User: The target is a histidine kinase/HSP90-like ATPase domain-containing protein from Pseudodesulfovibrio, possibly just one domain of it, and the binder is a nanobody. What is the site like?

Target: MQAIVRWVVMPRRADVAIINAGLEAWMAVERFAPIDSRRLQVCVEGVFSYCVGAIRAGGGAEDIAVTLFRIDERLRVLIQHSGPPGEWDDCLKLDGCPSIKRTSFDAMGLFIARELLHSLSCDSRYDMAAGASLRTYDLAYLPGQGSVPR

Starting nanobody: QVQLVESGGGLVQAGGSLKVSCAASGRVLLLIIMAWFRQAPGKEREFVSGIWIIGLKSYADSVKGRFTISRDNTKNTVSLQMDSLKPEDTAVYYCAASDSMIFGGDDPESYAYWGQGTQVTVSS

Expert: It is mostly helical, with hydrophobic side chains among arginines and glutamates, and loops contribute the rest. Numbering runs sequentially along each chain, not by an antibody scheme. Every structure and outcome here is computed, not measured. Each round mutates the template, meaning the best design so far, and is compared with it.

User: Does Ile54Leu/Asp99Trp/Phe103Gly bind more tightly or more loosely than the starting design?

Expert: Far more loosely, by prediction. In the template, CDR2's Ile54 rests on target Met108 and Ile112. In CDR3, the Asp99 backbone hydrogen-bonds to target Arg38, and Phe103 lies against target Arg13 and Phe105. The variant has no reliable pose. Losing the ring or adding a bulky tryptophan could hurt, but the effects cannot be separated.

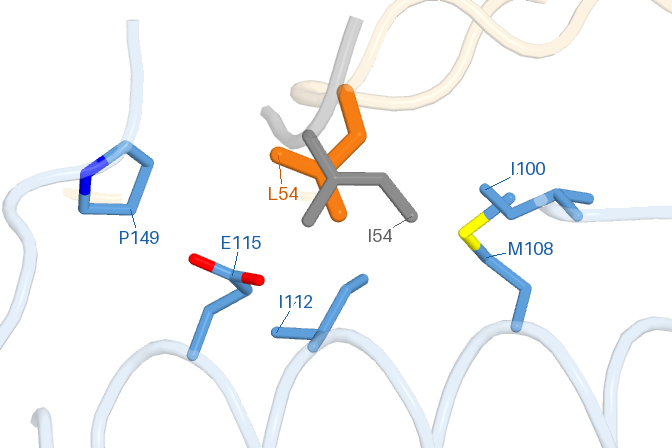
Ile54Leu near target Met108, Ile112 and Glu115, with the old side chain gray, the new one orange and target residues blue. In every panel, a dashed line is a polar contact in that particular model; the discussion ignores those that don't recur across predictions.

User: Evaluate the effect of Leu29Tyr/Ile32Phe/Phe103Leu on affinity.

Expert: Predicted affinity decreases sharply. In the template's CDR1, Leu29 grazes target Ile35 and Ile32 sits on target Val42. Two aromatic rings may crowd that helix, while position 103 again loses its ring. With no dependable pose, these remain guesses.

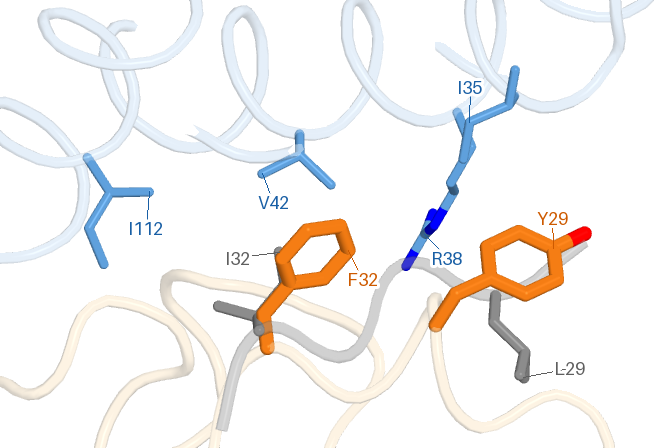
Ile32Phe and Leu29Tyr with target Ile35, Arg38, Val42 and Ile112.

User: How does Leu30Ile/Ser100Asp/Phe103Tyr look for binding?

Expert: Poor; modelled binding deteriorates. The template's Leu30, in CDR1, nestles against target Arg38, Arg39 and Val42, and CDR3's Ser100 skims target Arg38 and Glu45. An aspartate might repel Glu45, but the variant's placement is uncertain, and the new branching at 30 or hydroxyl at 103 could equally matter.

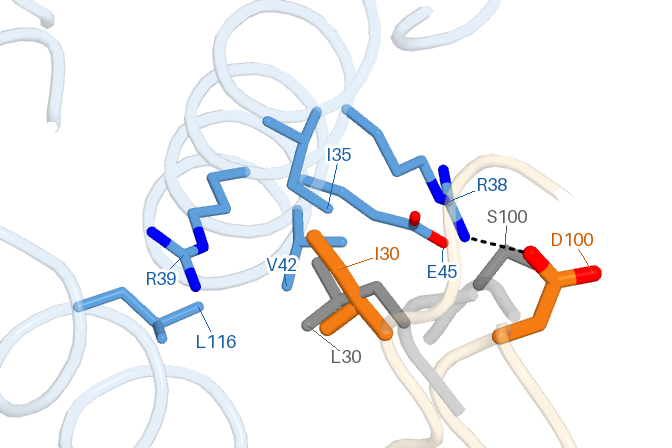
Leu30Ile and Ser100Asp with target Arg38, Arg39, Val42 and Glu45.

User: What's the binding outcome of Ile54Met/Asp99Met/Gly104Phe?

Expert: A predicted reduction. This alters the residues meeting target Met108, Ile112 and Arg38, and puts a ring on a CDR3 glycine with no stable target contact. No trustworthy pose emerges. Both variants replacing Asp99 fare badly, but both also alter Ile54 and a further position.

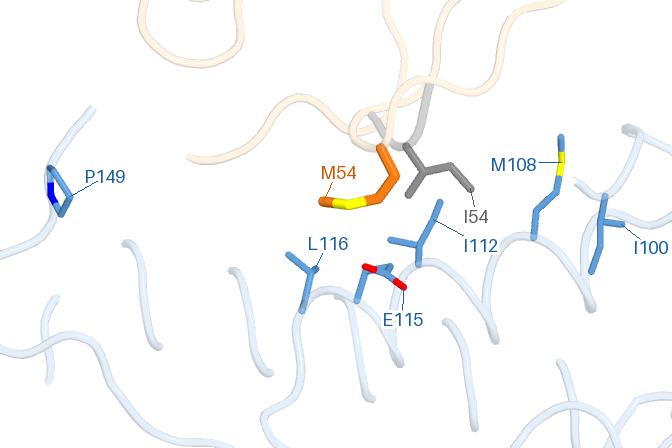
Ile54Met with target Met108, Ile112, Glu115 and Leu116.

User: Does Ile54Val/Leu56Tyr/Gly105Ile give better affinity than the template?

Expert: No, about equal predicted affinity. Val54 keeps target Ile112 and trades Met108 for Glu115. In CDR2, Tyr56 keeps target Met108 but loses Ile100, while binder position 105, in CDR3, still has no lasting contact. Binder Leu29 gains target Pro34 and Arg38 as Val28 releases Pro34 and Ile35. The exchanges seem to balance, and the starting design remains the template.

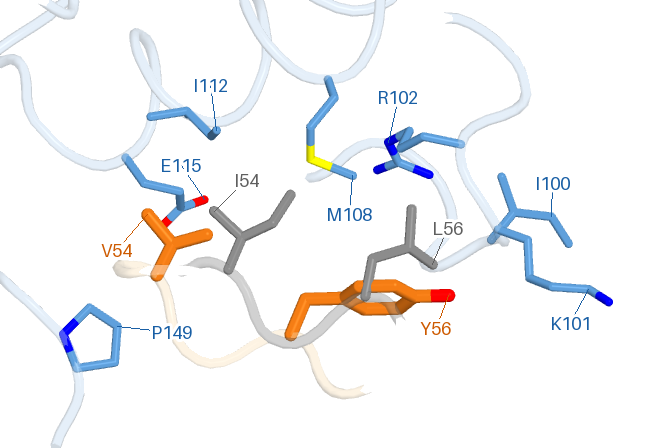
Ile54Val and Leu56Tyr with target Ile100, Met108, Ile112 and Glu115.

User: Is Gly104Asp a gain-of-affinity mutation?

Expert: No, computed affinity is essentially unchanged. The glycine has no steady partner, and the aspartate only brushes target Phe105, an aromatic ring with little to offer a carboxylate.

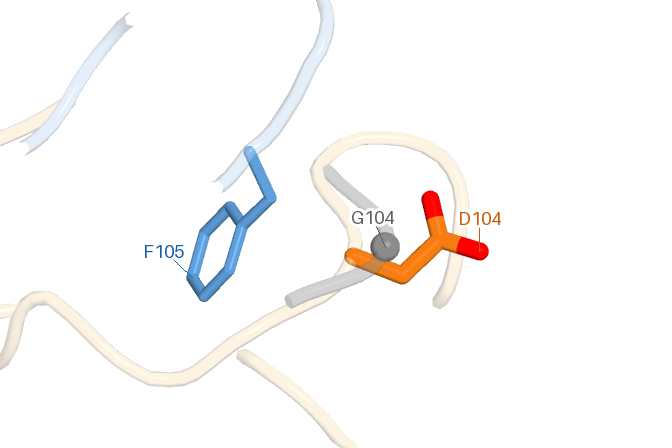
Gly104Asp beside target Phe105.

User: Does Leu56Val/Lys57Thr/Met101Ile bind more tightly or more loosely?

Expert: More tightly, by prediction, so it becomes the template. Val56 keeps the leucine's contacts with target Ile100 and Met108, and CDR2 position 57 stays off the target. In CDR3, Ile101 retains target Glu45 and Gly109 and gains Val42, but loses the methionine's Ile112 contact and backbone hydrogen bond to Glu45. Binder Trp52 also loses Ile112. Compact, branched side chains may fit these helices better, though no single mutation can take the credit.

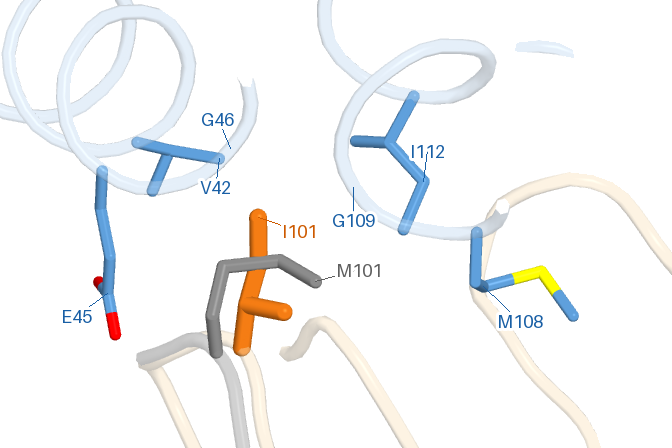
Met101Ile with target Val42, Glu45, Gly109 and Ile112.

User: Evaluate the effect of Val28Met/Leu30Glu/Ile32Leu.

Expert: Predicted affinity falls steeply. These CDR1 positions cover target Pro34, Ile35, Arg38, Arg39 and Val42 in the template, and the variant cannot be placed with confidence. Glutamate might seem to suit the arginines, but Leu30 plausibly uses their hydrocarbon stems, along with Val42, as a greasy surface. The other two mutations may also contribute.

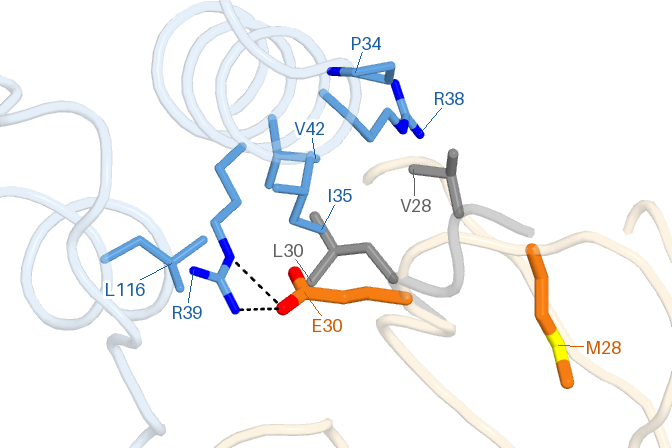
Leu30Glu and Val28Met with target Pro34, Ile35, Arg38, Arg39 and Val42.

User: How does Ser100Val/Gly104Ala/Gly105Asn look?

Expert: Unremarkable, with modelled binding unchanged. Val100 skims target Arg38 and Glu45 as the serine does, and binder Ala104 and Asn105 only graze target Phe105. Binder Trp52 regains target Ile112, without evident benefit. These CDR3 positions seem peripheral.

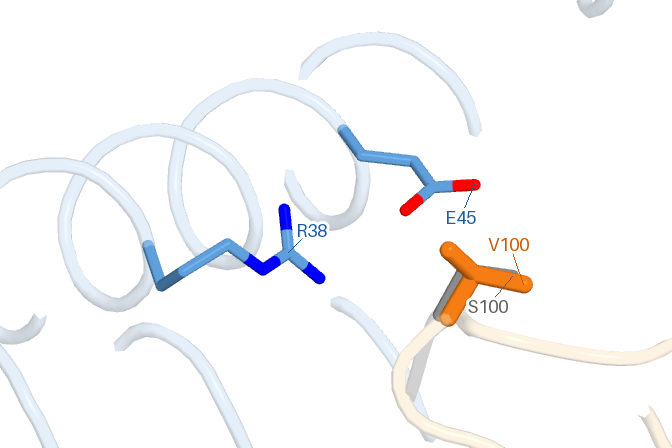
Ser100Val with target Arg38 and Glu45.

User: What's the outcome of Ile102Val?

Expert: No meaningful predicted shift. Neither side chain at this CDR3 position holds a steady target contact, so removing a methyl group probably costs little.

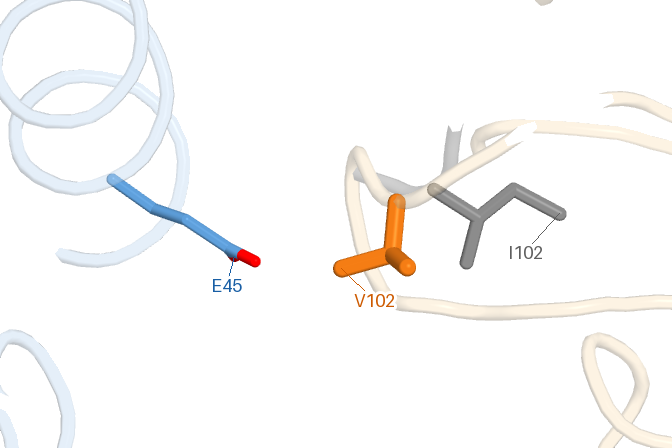
Ile102Val near target Glu45.

User: Does Ser100Lys give better affinity?

Expert: No, about equal in the predictions. Lysine could in principle pair with target Glu45, but it loses the serine's faint contact there and only brushes Arg38. Binder Trp52 again recovers target Ile112.

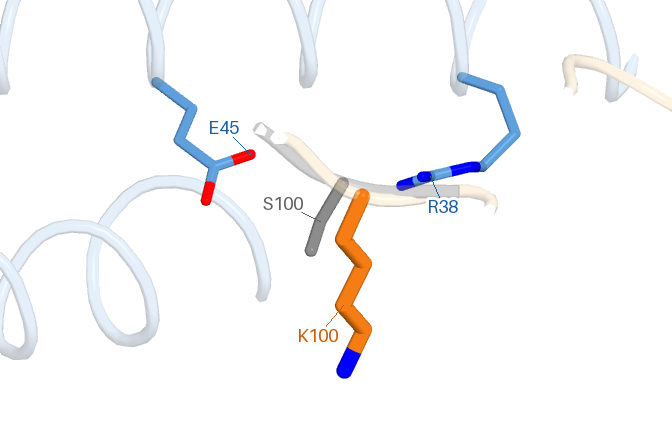
Ser100Lys with target Arg38 and Glu45.

User: Is Ile53Leu a gain-of-affinity mutation?

Expert: No, expected affinity holds level. This CDR2 residue moves from target Ile112 and Val148 to Pro149, another nonpolar partner. Binder Trp52 picks up target Ile112, while Ile101 loses target Val42, apparently an even trade.

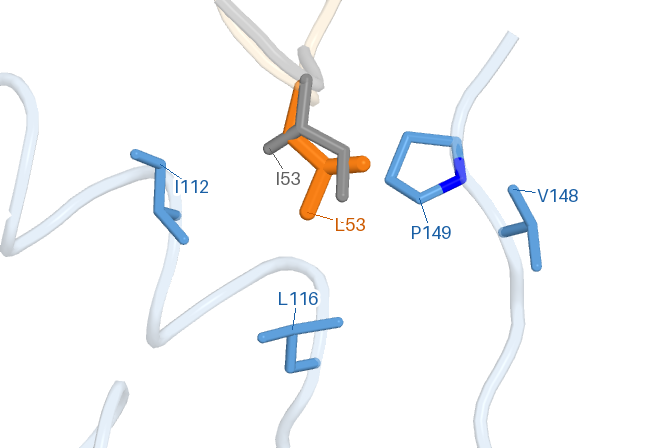
Ile53Leu with target Ile112, Leu116, Val148 and Pro149.

User: Does Ile53Glu bind more tightly or more loosely?

Expert: More loosely, by prediction. Glutamate gives up target Ile112 and Val148 and scarcely reaches Leu116. Since leucine is tolerated, the likely problem is a charge replacing hydrophobic packing in nonpolar surroundings.

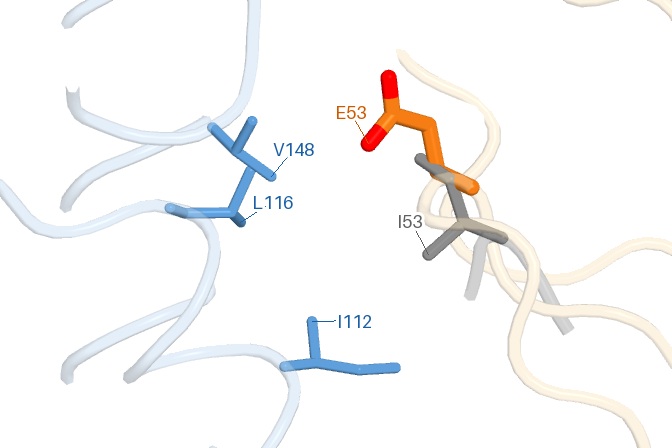
Ile53Glu with target Ile112, Leu116 and Val148.

User: Evaluate the effect of Ser58Tyr.

Expert: Predicted affinity increases, and this variant is the new template. Neither serine nor tyrosine at this CDR2 position steadily touches the target here. Elsewhere, binder Trp52 regains target Ile112 and Ile102 settles on target Glu45. The ring may support the loops indirectly, although the Trp52 contact also returns in neutral rounds and cannot explain the gain alone.

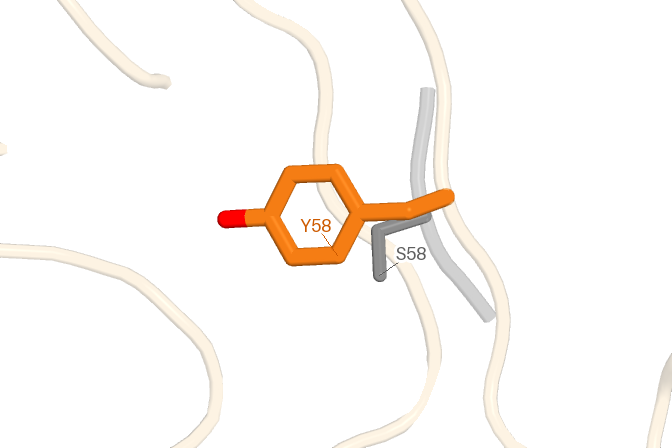
Ser58Tyr, with no target residue close enough to draw.

User: How does Ile54Phe look?

Expert: Unremarkable; computed binding stays about the same. The ring keeps target Ile112 and Glu115, loses Met108 and adds Ile100, Leu116 and Pro149. Meanwhile binder Val28 lets go of target Pro34, Ile35 and Arg38. There is apparently room for a ring, but wider contact brings no net gain.

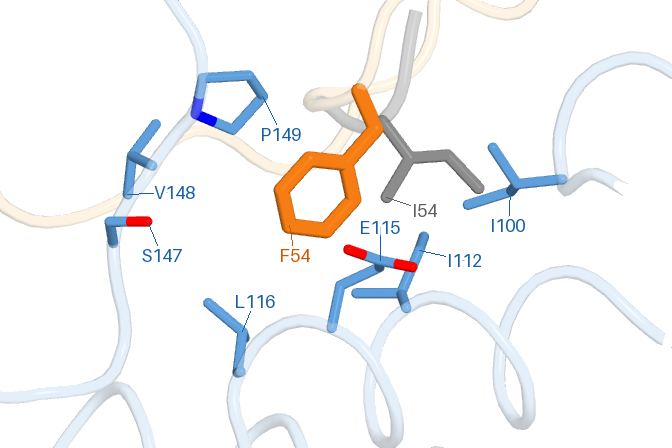
Ile54Phe with target Ile100, Ile112, Glu115, Leu116 and Pro149.

User: What's the outcome of Ile102Arg?

Expert: No meaningful shift in predicted binding. Arginine still lies against target Glu45, but a salt bridge replaces the isoleucine's backbone hydrogen bond. Binder Leu29 gains target Ile35 and Ile54 gains Pro149, while Val28 loses its contacts. The ion pair may only repay the lost bond and the cost of shedding water.

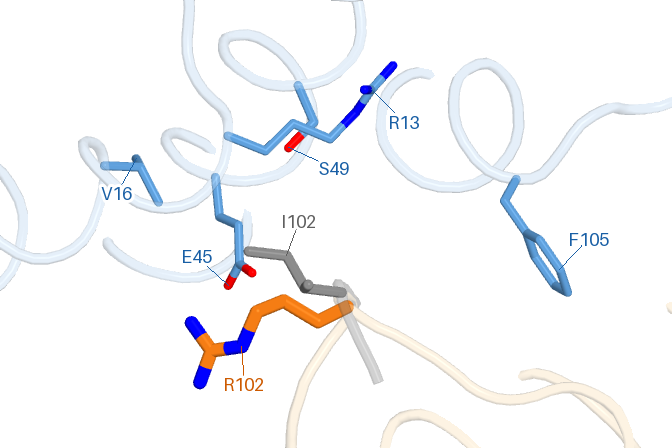
Ile102Arg with target Arg13, Glu45, Ser49 and Phe105.

User: Does Gly104Ser give better affinity?

Expert: Yes, better predicted affinity, and it is carried forward. Unlike the glycine, serine brushes target Phe105. Binder Leu29 takes over target Ile35 and Arg38 from Val28, which also leaves Pro34, and Ile54 gains target Phe111. Aspartate and alanine make the same light touch in neutral variants of earlier templates, so it hardly explains the gain. A subtle reseating of the nanobody is possible.

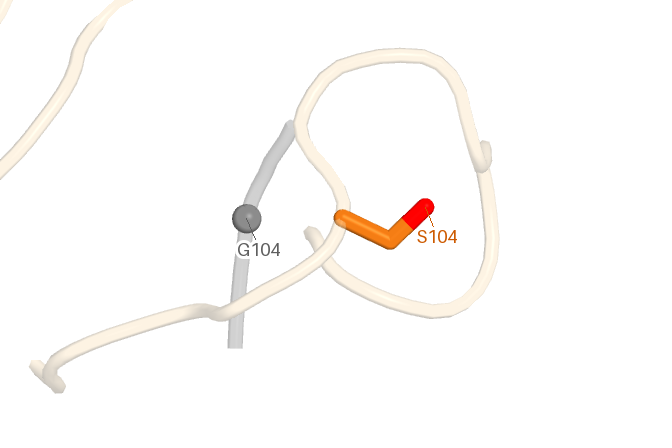
Gly104Ser, with the old binder laid onto the new pose and no target residue close enough to draw.

User: Is Leu29Ile a gain-of-affinity mutation?

Expert: No, predicted affinity is about the same, so the template stays. Leucine rests on target Ile35 and Arg38, whereas isoleucine merely grazes Ile35. That packing appears dispensable.

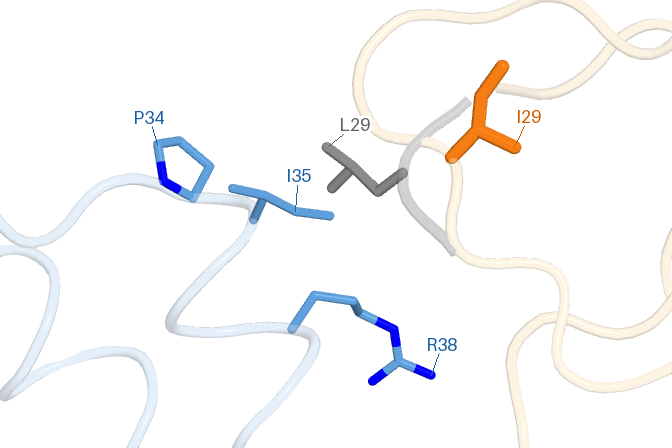
Leu29Ile with target Pro34, Ile35 and Arg38.

User: Which design is best overall?

Expert: The one carrying Leu56Val/Lys57Thr/Ser58Tyr/Met101Ile/Gly104Ser. It is predicted to bind far better than the starting design, with a confidently modelled interface.

Final nanobody: QVQLVESGGGLVQAGGSLKVSCAASGRVLLLIIMAWFRQAPGKEREFVSGIWIIGVTYYADSVKGRFTISRDNTKNTVSLQMDSLKPEDTAVYYCAASDSIIFSGDDPESYAYWGQGTQVTVSS

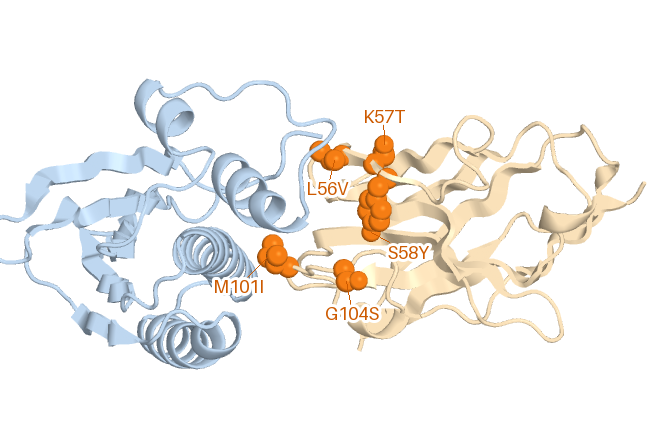
The final complex, with the target pale blue, the binder pale orange and side chains that differ from the start as orange spheres.

User: What does this target want from a binder?

Expert: The predictions favor a mostly hydrophobic face across all three loops. In CDR1, aliphatic Leu30 and Ile32 cover target Val42, with Leu30 also lying along Arg38 and Arg39. In CDR2, Trp52, Ile53, Ile54 and Val56 gather around target Met108 and Ile112. Position 53 favors a nonpolar side chain, and 54 accepts several hydrophobic sizes. In CDR3, the Asp99 backbone bonds to target Arg38, branched Ile101 meets Glu45 and Gly109, and aromatic Phe103 meets Arg13 and Ser49.

At the margins, the predictions favor tyrosine at 58, which joins Trp52 and Ile102 on target Phe105 in the final model, and serine at 104. Added positive charge at 100 or 102 brings no predicted gain.

The clearest thing to avoid is a negative charge at 53. Replacing Leu30, Ile32, Asp99 or Phe103 also looks risky, as every such variant is predicted to bind worse, though always alongside other mutations.